Substitutions in a nanobody against bleomycin resistance protein

The target was the bleomycin resistance protein of Actinomycetes: MDEEAIPVLRVADAAAAVRWYARLGFAAQWEHRFEPGLPAFVEVARGRVRLFLSEHAGDARPDTLVYLRVTDVDAVAAEFGVRVGEVPWAREVELRDPDGNRLRVGTPSG

The starting nanobody was: EVQLVESGGGLVKPGGSLRLSCAASGFKGRFIGEAWFRQAPGKEREFVSAIWITASAYYADSVKGRFTISRDNAKNSLYLQMNSLRAEDTAVYYCARDGKTKNTQTGTNVAYWGQGTLVTVSS

Backbone model:
């Protein structure tokens, strides 16, 4: 078993968040809600990278930063209409999801 | 055959406490969450509390601060500690568990219900 860390991100509307994260290549693996009006809890995945999205106010805090290392940051930049910044170790963009969570997405420089 | 069996209900005075248990048996595979619901006479069943596989718990506003949900994974049991009980907490309490799902969905995600345990809060 490979050990992993799965960030839990606070979201106000899981369905909207799932649609936003789909633009970043994530696909919902499961979504759980006991009934309408109760908080949802969702797992999304992009390859081996997993995130939990939680509508529960007491679970995770907003404004969480996640650094996402990807093979093709240019594809991400094109999807979101943003410019790629360059630092000595990577080419990067920073995105904010609808809830203010920050995704800093980088492709390492060779 | 899967079963959820509630216990711990009874008669208690206002301000008192009870601890409900729900023993799960016969289940195979993973679940995402378990919950307590309740139904008072003549009313619709209402949500009380839930706990997710990550141990995150949430509560209906009417019970927040008075009730505590917890789970013992070794015993495959769900608990509801009920403190500061009031007459309006009188109801049949049901344990619920979702079914495993791989699909995004809206609406209710309860697959299994217990038979219920009666809690009566009365002077």
């Amino acid at each position: 078993m490979d050990e992993e860390a799965i960030p839990v991100l606070r979201v106000a509307d899981a369905a909207a968040a799932v649609r936003w994260y789909a633009r970043l290549g994530f696909a919902a693996q499961w979504e759980h809600r006991f009934e309408p009006g109760l908080p949802a809890f969702v797992e999304v995945a992009r390859g081996r990278v997993r995130l939990f999205l939680s509508e529960h106010a007491g679970d995770a805090r907003p404004d969480t930063l996640v650094y996402l290392r990807v093979t093709d940051v240019d594809a991400v930049a094109a999807e979101f209409g943003v410019r790629v910044g360059e630092v000595p170790w990577a080419r990067e963009v920073e995105l904010r999801d609808p809830d203010g969570n920050r995704l800093r997405v980088g492709t390492p420089s060779g | 055959e899967v079963q959820l069996v509630e216990s711990g209900g009874g008669l208690v005075k206002p301000g008192g406490s009870l601890r409900l248990s729900c023993a799960a048996s016969g289940f195979k595979g993973r679940f995402i969450g378990e919950a307590w619901f309740r139904q008072a006479p003549g009313k619709e069943r209402e949500f009380v509390s839930a706990i997710w596989i990550t141990a995150s718990a949430y509560y209906a506003d009417s019970v927040k601060g008075r009730f505590t949900i917890s789970r013992d994974n070794a015993k495959n049991s769900l608990y509801l500690q009920m403190n500061s009980l009031r007459a309006e907490d009188t109801a049949v309490y049901y344990c619920a568990r979702d079914g495993k799902t791989k699909n995004t969905q809206t609406g209710t995600n309860v697959a299994y219900w217990g038979q219920g345990t009666l809690v009566t809060v009365s002077s």

The site spanned strands and loops. The target's strands presented Trp30, His32 and Phe41, and its loops added Phe34, Leu38, Pro39, His56 and Asp59. The binder met this surface with its three variable loops, CDR1 to CDR3, and two framework phenylalanines. Numbering is sequential along each chain and follows no antibody scheme. All structures and changes in binding were computed, and none was measured.

The starting nanobody served as the first template, the best design so far. Its mutant W52R+G107L was predicted to weaken binding. In CDR2, Trp52 had lain against target Pro39, Ala40, Phe41 and His56, whereas arginine kept only Phe41 and a hydrogen bond to the Pro39 backbone. In CDR3, Leu107 reached target Trp30 and Glu31, but this and new polar contacts elsewhere apparently did not repay the lost aromatic packing.

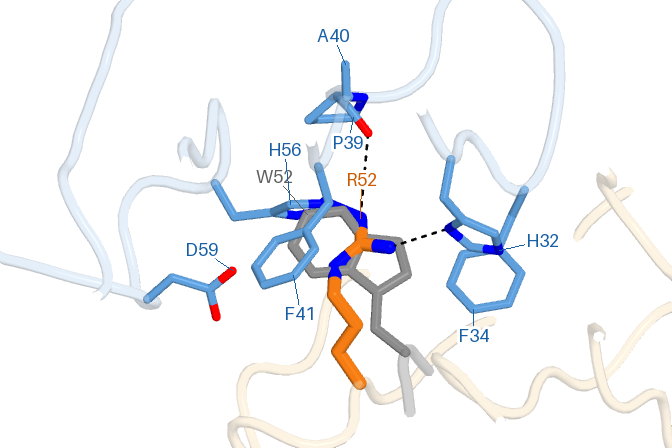
W52R near target Pro39, Phe41 and His56, with the old side chain gray, the new one orange and target residues blue. Here and below, any dashes link polar atoms that lie close in one sampled model; a bond that most other predictions lack is treated as absent in the text.

K102R+T108V+A111Y, all in CDR3, was expected to hurt. Binder Arg102 hydrogen-bonded to the backbone of target Gln29, and binder Tyr111 to that of target Arg33 and Phe34, while the valine had no lasting partner. Contacts were mostly gained, so they do not explain the result.

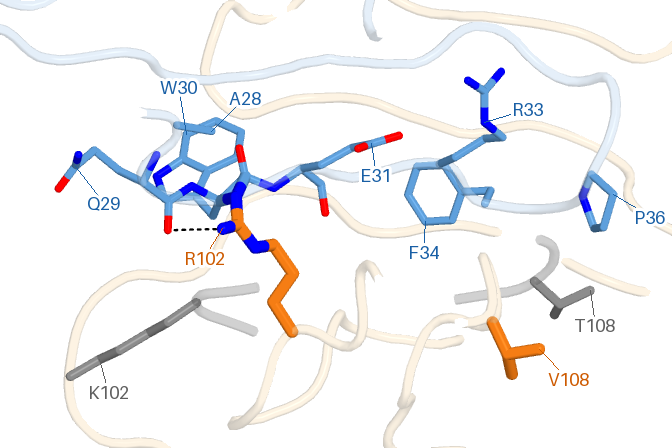
T108V and K102R near target Gln29, Trp30 and Arg33.

W52R+D98V was predicted to strengthen binding greatly and became the template. The binder shifted, and its Arg52 now hydrogen-bonded to both the backbone and side chain of target His32 while lying against Phe34 and Phe41. In CDR3, Val98 gave up the aspartate's hydrogen bond to target His32 but still touched it. Arginine's flat, charged end suits aromatic neighbours, and valine may have avoided the cost of burying a carboxylate. Since W52R had also appeared in a losing mutant, its value probably depended on its company.

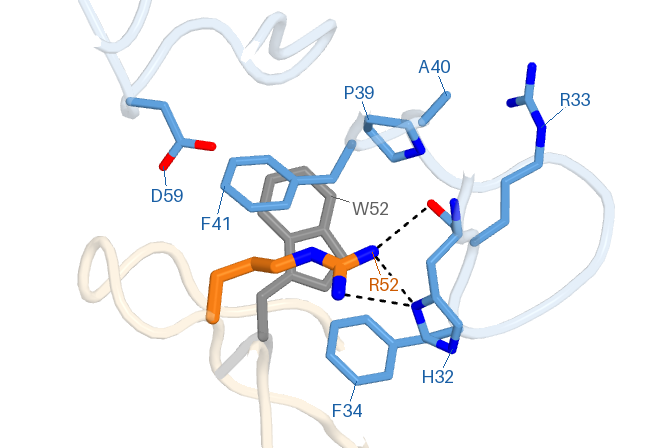
W52R among target His32, Phe34 and Phe41.

The CDR2 mutant R52E+T54S+Y58H was expected to hurt badly. In the template, binder Thr54 had touched target Val8, Phe41 and Asp59, and binder Tyr58 had covered target Phe34, Leu38, Pro39 and His56. The mutant could not be placed reliably, so it is only an inference that shrinking both while reversing the charge of binder Arg52 removed too much support.

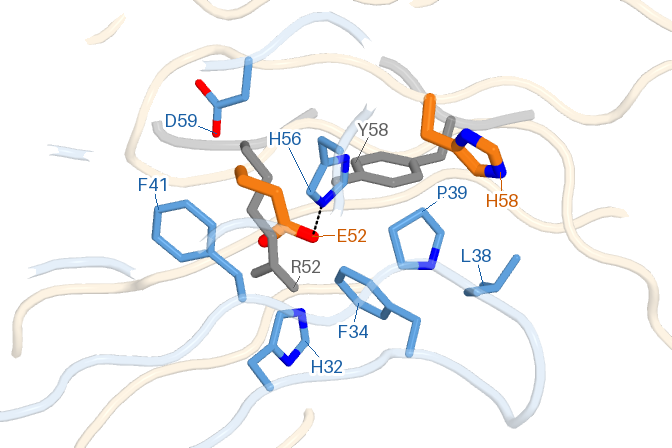
R52E and Y58H with target His32, Phe34, Leu38 and Pro39.

A large loss of binding was also predicted for R52I+Y58G+N103F. Isoleucine could not supply the side-chain hydrogen bonds of binder Arg52, and glycine removed the Tyr58 ring altogether, while binder Asn103 had held no steady contact. With no trustworthy model of this complex, the blame could not be divided.

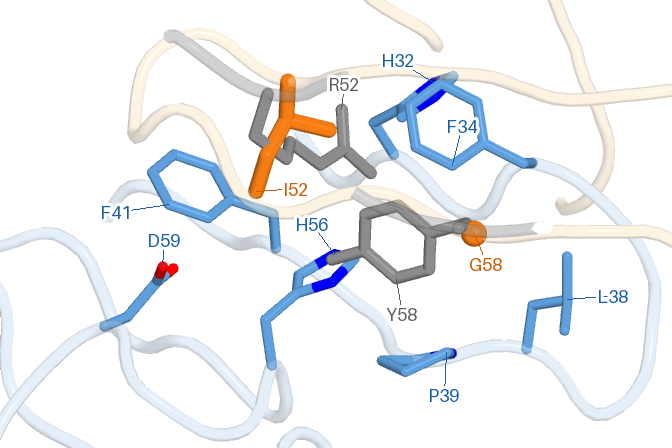
R52I and Y58G with target His32, Pro39 and Phe41.

Y58L+K100V+N109P was expected to help and was carried forward. Binder Leu58 touched fewer residues than the tyrosine but retained the nonpolar pair of target Leu38 and Pro39. In CDR3, Val100 settled against target Trp30, which the lysine had only grazed, and Pro109 added target His32 to the asparagine's contact with Trp30. Binder Arg30 also gained a salt bridge to target Glu43. Compact nonpolar side chains plausibly suited these rings, though no substitution was tested alone.

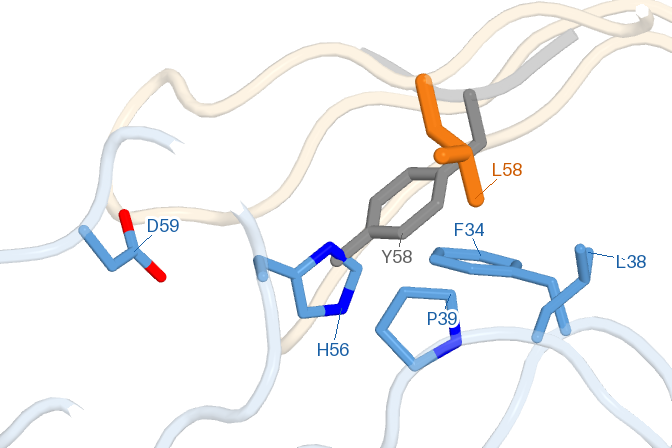
Y58L beside target Leu38 and Pro39.

On this template, A35Y+S56K+G107E was predicted to weaken binding sharply. Binder Ser56 had hydrogen-bonded to target Asp59, whereas lysine rested on target His56 and Gly58 without forming a salt bridge. Binder Tyr35 gained a hydrogen bond to target His32, and binder Glu107 a backbone bond with target Gln29, but framework Phe47 lost target Phe34 and Glu35. The missing serine bond, or crowding by tyrosine where alanine had fitted against Phe34, may have outweighed the gains.

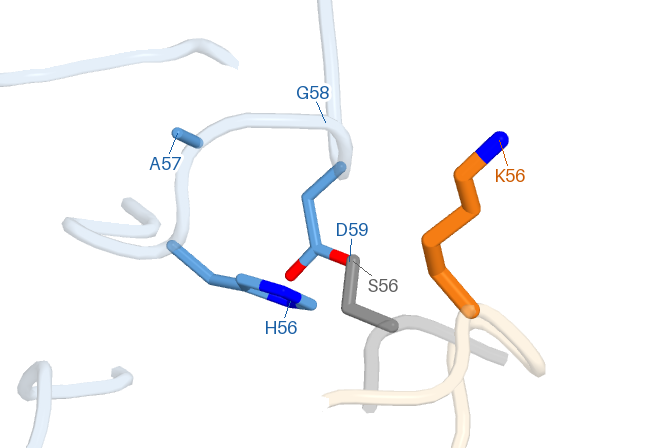
S56K beside target His56, Gly58 and Asp59.

R52W+L58Y+P109A, which restored two starting residues, was expected to hurt severely. Binder Trp52 covered target His32, Phe34 and Phe41 but lacked the hydrogen bonds that arginine by now made to both His32 and His56. Binder Tyr58 traded target Leu38 for His56, and binder Ala109 scarcely reached the rings that proline had touched. Aromatic bulk seemed a poor exchange for these interactions.

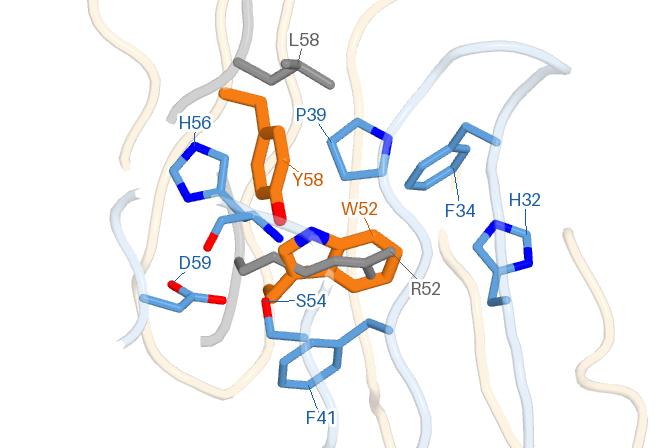
R52W and L58Y near target His32, Phe34, Pro39 and His56.

Binding was likewise predicted to be much weaker with R52W+V98H+T106N. Binder Trp52 again packed without hydrogen bonding. Binder His98 bonded to target His32, where valine had only packed, and binder Asn106 made no steady contact. Two large losses sharing R52W pointed toward the arginine's importance, although a polar residue at binder position 98 may also have been costly.

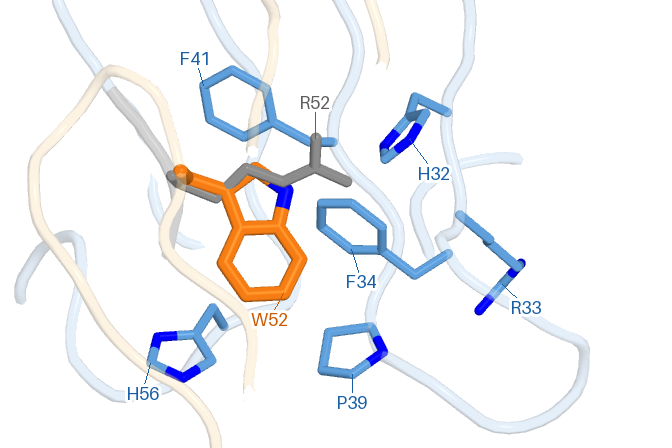
R52W among target His32, Phe34, Phe41 and His56.

F31Y+G99E+G107L was predicted to strengthen binding and became the template. Binder Leu107 lay against target Gln29 and Trp30, which glycine had merely brushed, and binder Val98 gained target Phe34. Binder positions 31 and 99 had no steady target contact before or after. The leucine's added nonpolar surface was the most visible explanation, but G107L had also been in the unsuccessful first mutant, and its companions here could have acted through loop shape.

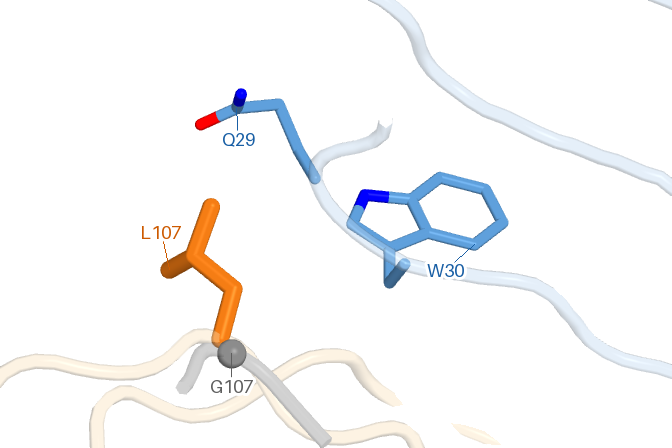
G107L beside target Gln29 and Trp30.

R30K+I32L+R52Y was expected to hurt a great deal. In CDR1, Lys30 lost the salt bridge to target Glu43, while Leu32 kept target Trp30 and His32 and added Phe41. Binder Tyr52 touched target Phe34 and His56 but made none of the arginine's hydrogen bonds. Lost polar pairing was a likely cause.

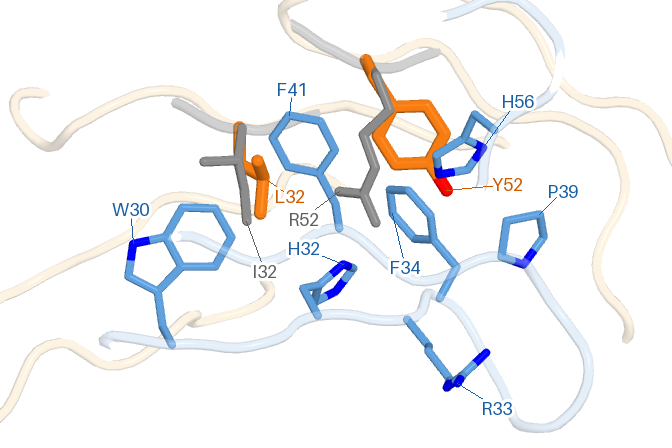
R52Y and I32L near target Trp30, His32, Phe34 and Phe41.

For A50M+R52Y+V100I, the prediction was weaker binding. This time binder Tyr52 kept the hydrogen bonds to target His32, losing His56, which may explain the milder decline. Binder Ile100 stayed on target Trp30. The longer binder Met50 reached target Pro39 as well as Phe34, perhaps displacing binder Phe47 and Leu58, which each lost a contact.

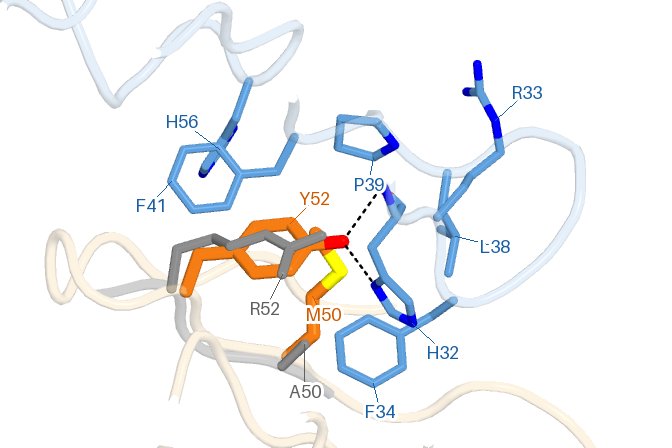
R52Y and A50M near target His32, Phe34 and Pro39.

R30K+T54R was predicted to weaken binding greatly. Here binder Lys30 preserved the salt bridge, casting suspicion on the other substitution. Binder Thr54 had fitted against target Val8 and Phe41 and hydrogen-bonded to Asp59. Arginine kept none of this, and binder Arg52 also lost target His56. The space probably suited a short hydroxyl side chain better than a long cation, even beside an acid.

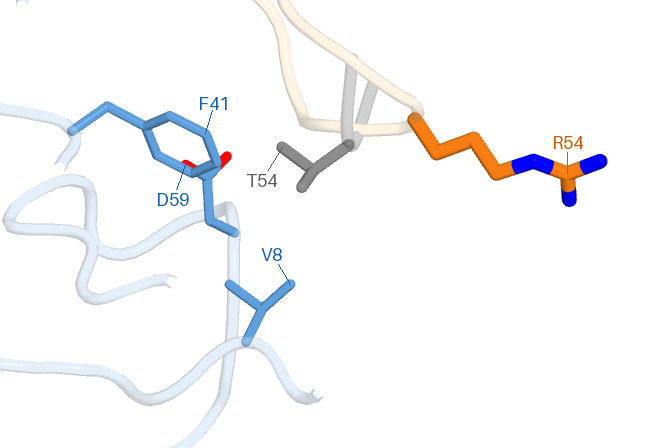
T54R with target Val8, Phe41 and Asp59.

I32N+R52V+V98N was expected to hurt heavily. All three original binder residues had contacted target His32. No dependable binding arrangement emerged, but replacing two nonpolar side chains with amides and removing the arginine plausibly dismantled the cluster around that histidine.

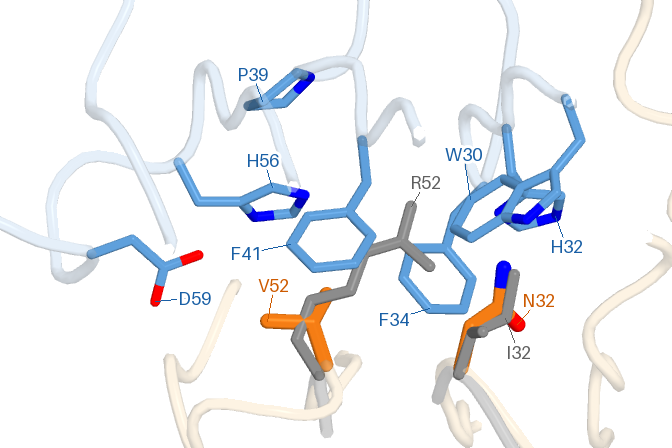
R52V and I32N, laid onto the template's pose, near target Trp30, His32 and Phe34.

Much weaker binding was predicted for I32N+I53V as well. Binder Ile32 had rested on target Trp30 and His32, and binder Ile53 on target Phe41. The mutant's placement was uncertain even though binder Arg52 remained. Asparagine was the more drastic chemical change and thus the likelier culprit, but the shorter valine could have contributed.

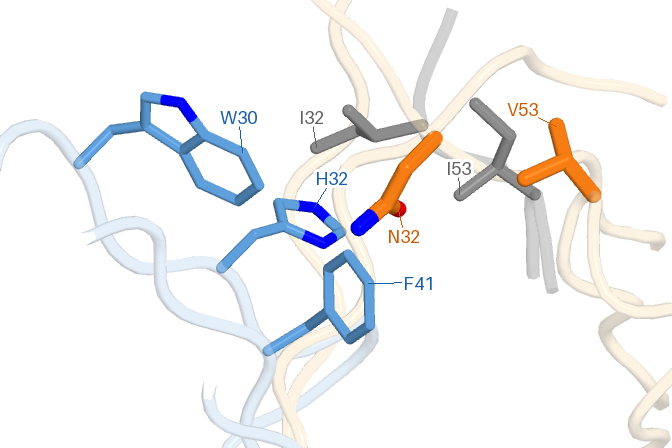
I53V and I32N, laid onto the template's pose, near target Trp30, His32 and Phe41.

I32S+V100W+P109R was expected to hurt substantially. Binder Ser32 kept target Trp30 but lost His32, and binder Arg109 gave up the proline's packing on both. Binder Trp100 spanned those two rings, yet binder Arg52 lost target His56. One large aromatic apparently could not replace several well-fitted smaller side chains.

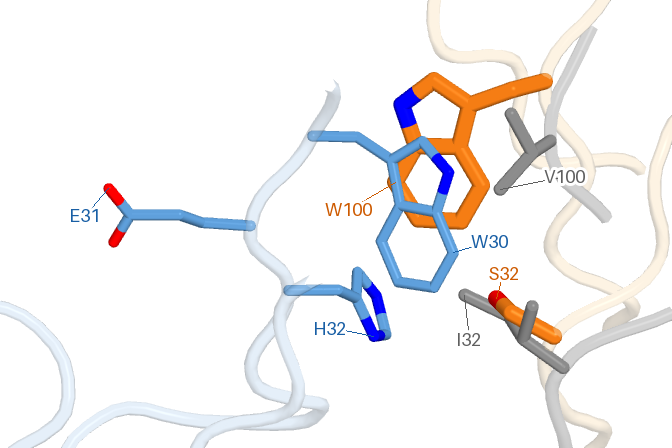
V100W and I32S beside target Trp30 and His32.

R30A+I53L was predicted to leave binding about the same, and the template was retained. Binder Leu53 touched target Phe41 as isoleucine had. Binder Ala30 lost the salt bridge to target Glu43 but also removed a positive charge near target Arg50, so attraction and repulsion may have roughly cancelled. This suggested that the lost bridge was not the main trouble in R30K+I32L+R52Y.

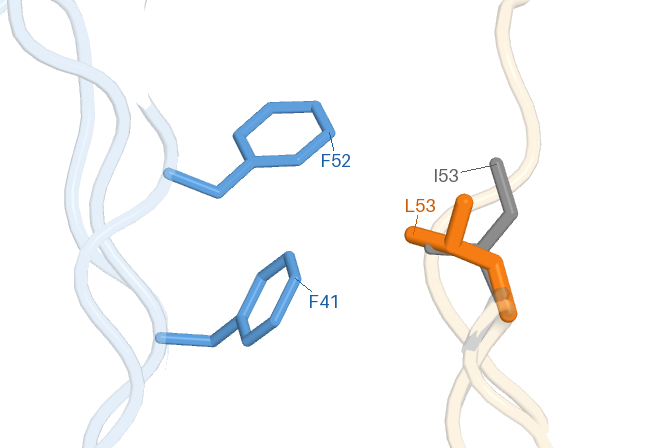
I53L beside target Phe41 and Phe52.

G33A+R52D+P109A was expected to hurt. Binder Asp52 held target Phe41 and a hydrogen bond to His56 but no longer reached His32 or Phe34. Binder Ala109 lost target Trp30, and binder Thr54 lost target Asp59. The new contact of binder Ala33 with target Phe34 seemingly could not make up for these losses.

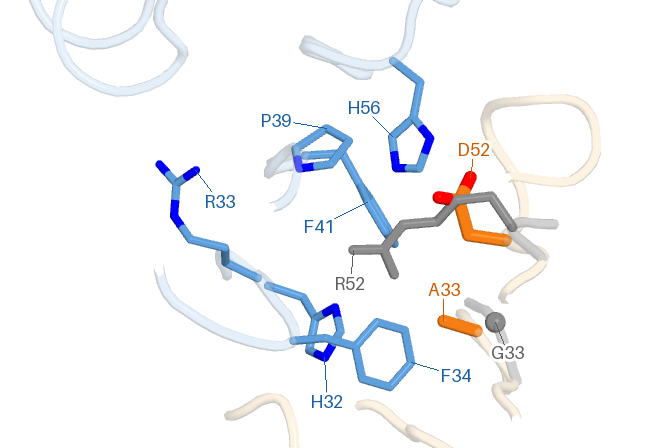
R52D and G33A near target His32, Phe34 and His56.

The best design carried W52R+D98V, Y58L+K100V+N109P and F31Y+G99E+G107L. It had a confidently modelled interface and was predicted to bind far more strongly than the starting nanobody. Its sequence was: EVQLVESGGGLVKPGGSLRLSCAASGFKGRYIGEAWFRQAPGKEREFVSAIRITASALYADSVKGRFTISRDNAKNSLYLQMNSLRAEDTAVYYCARVEVTKNTQTLTPVAYWGQGTLVTVSS

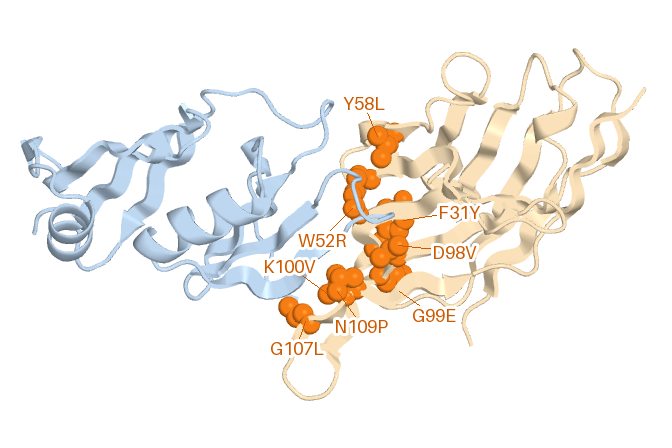
The whole final complex, with the target pale blue, the binder pale orange and the substituted side chains as orange spheres.

Overall, the predictions favored a hydrogen-bonding arginine at binder position 52, reaching target His32 and His56 beside Phe34 and Phe41, within a largely nonpolar interface. Binder Ile32, Val98, Val100, Leu107 and Pro109 together covered target Trp30, His32 and Phe34, while binder Leu58 covered target Leu38 and Pro39. Short hydroxyl side chains at binder positions 54 and 56 suited target Asp59, and either isoleucine or leucine at 53 suited target Phe41. The salt bridge from binder position 30 appeared dispensable.

The predictions disfavored mutants that replaced binder Arg52, put polar residues at 32 or 98, placed long cations at 54 or 56, enlarged the alanines at 35 or 50, or removed Pro109. Because the substitutions always came in groups, each of these preferences remains an inference.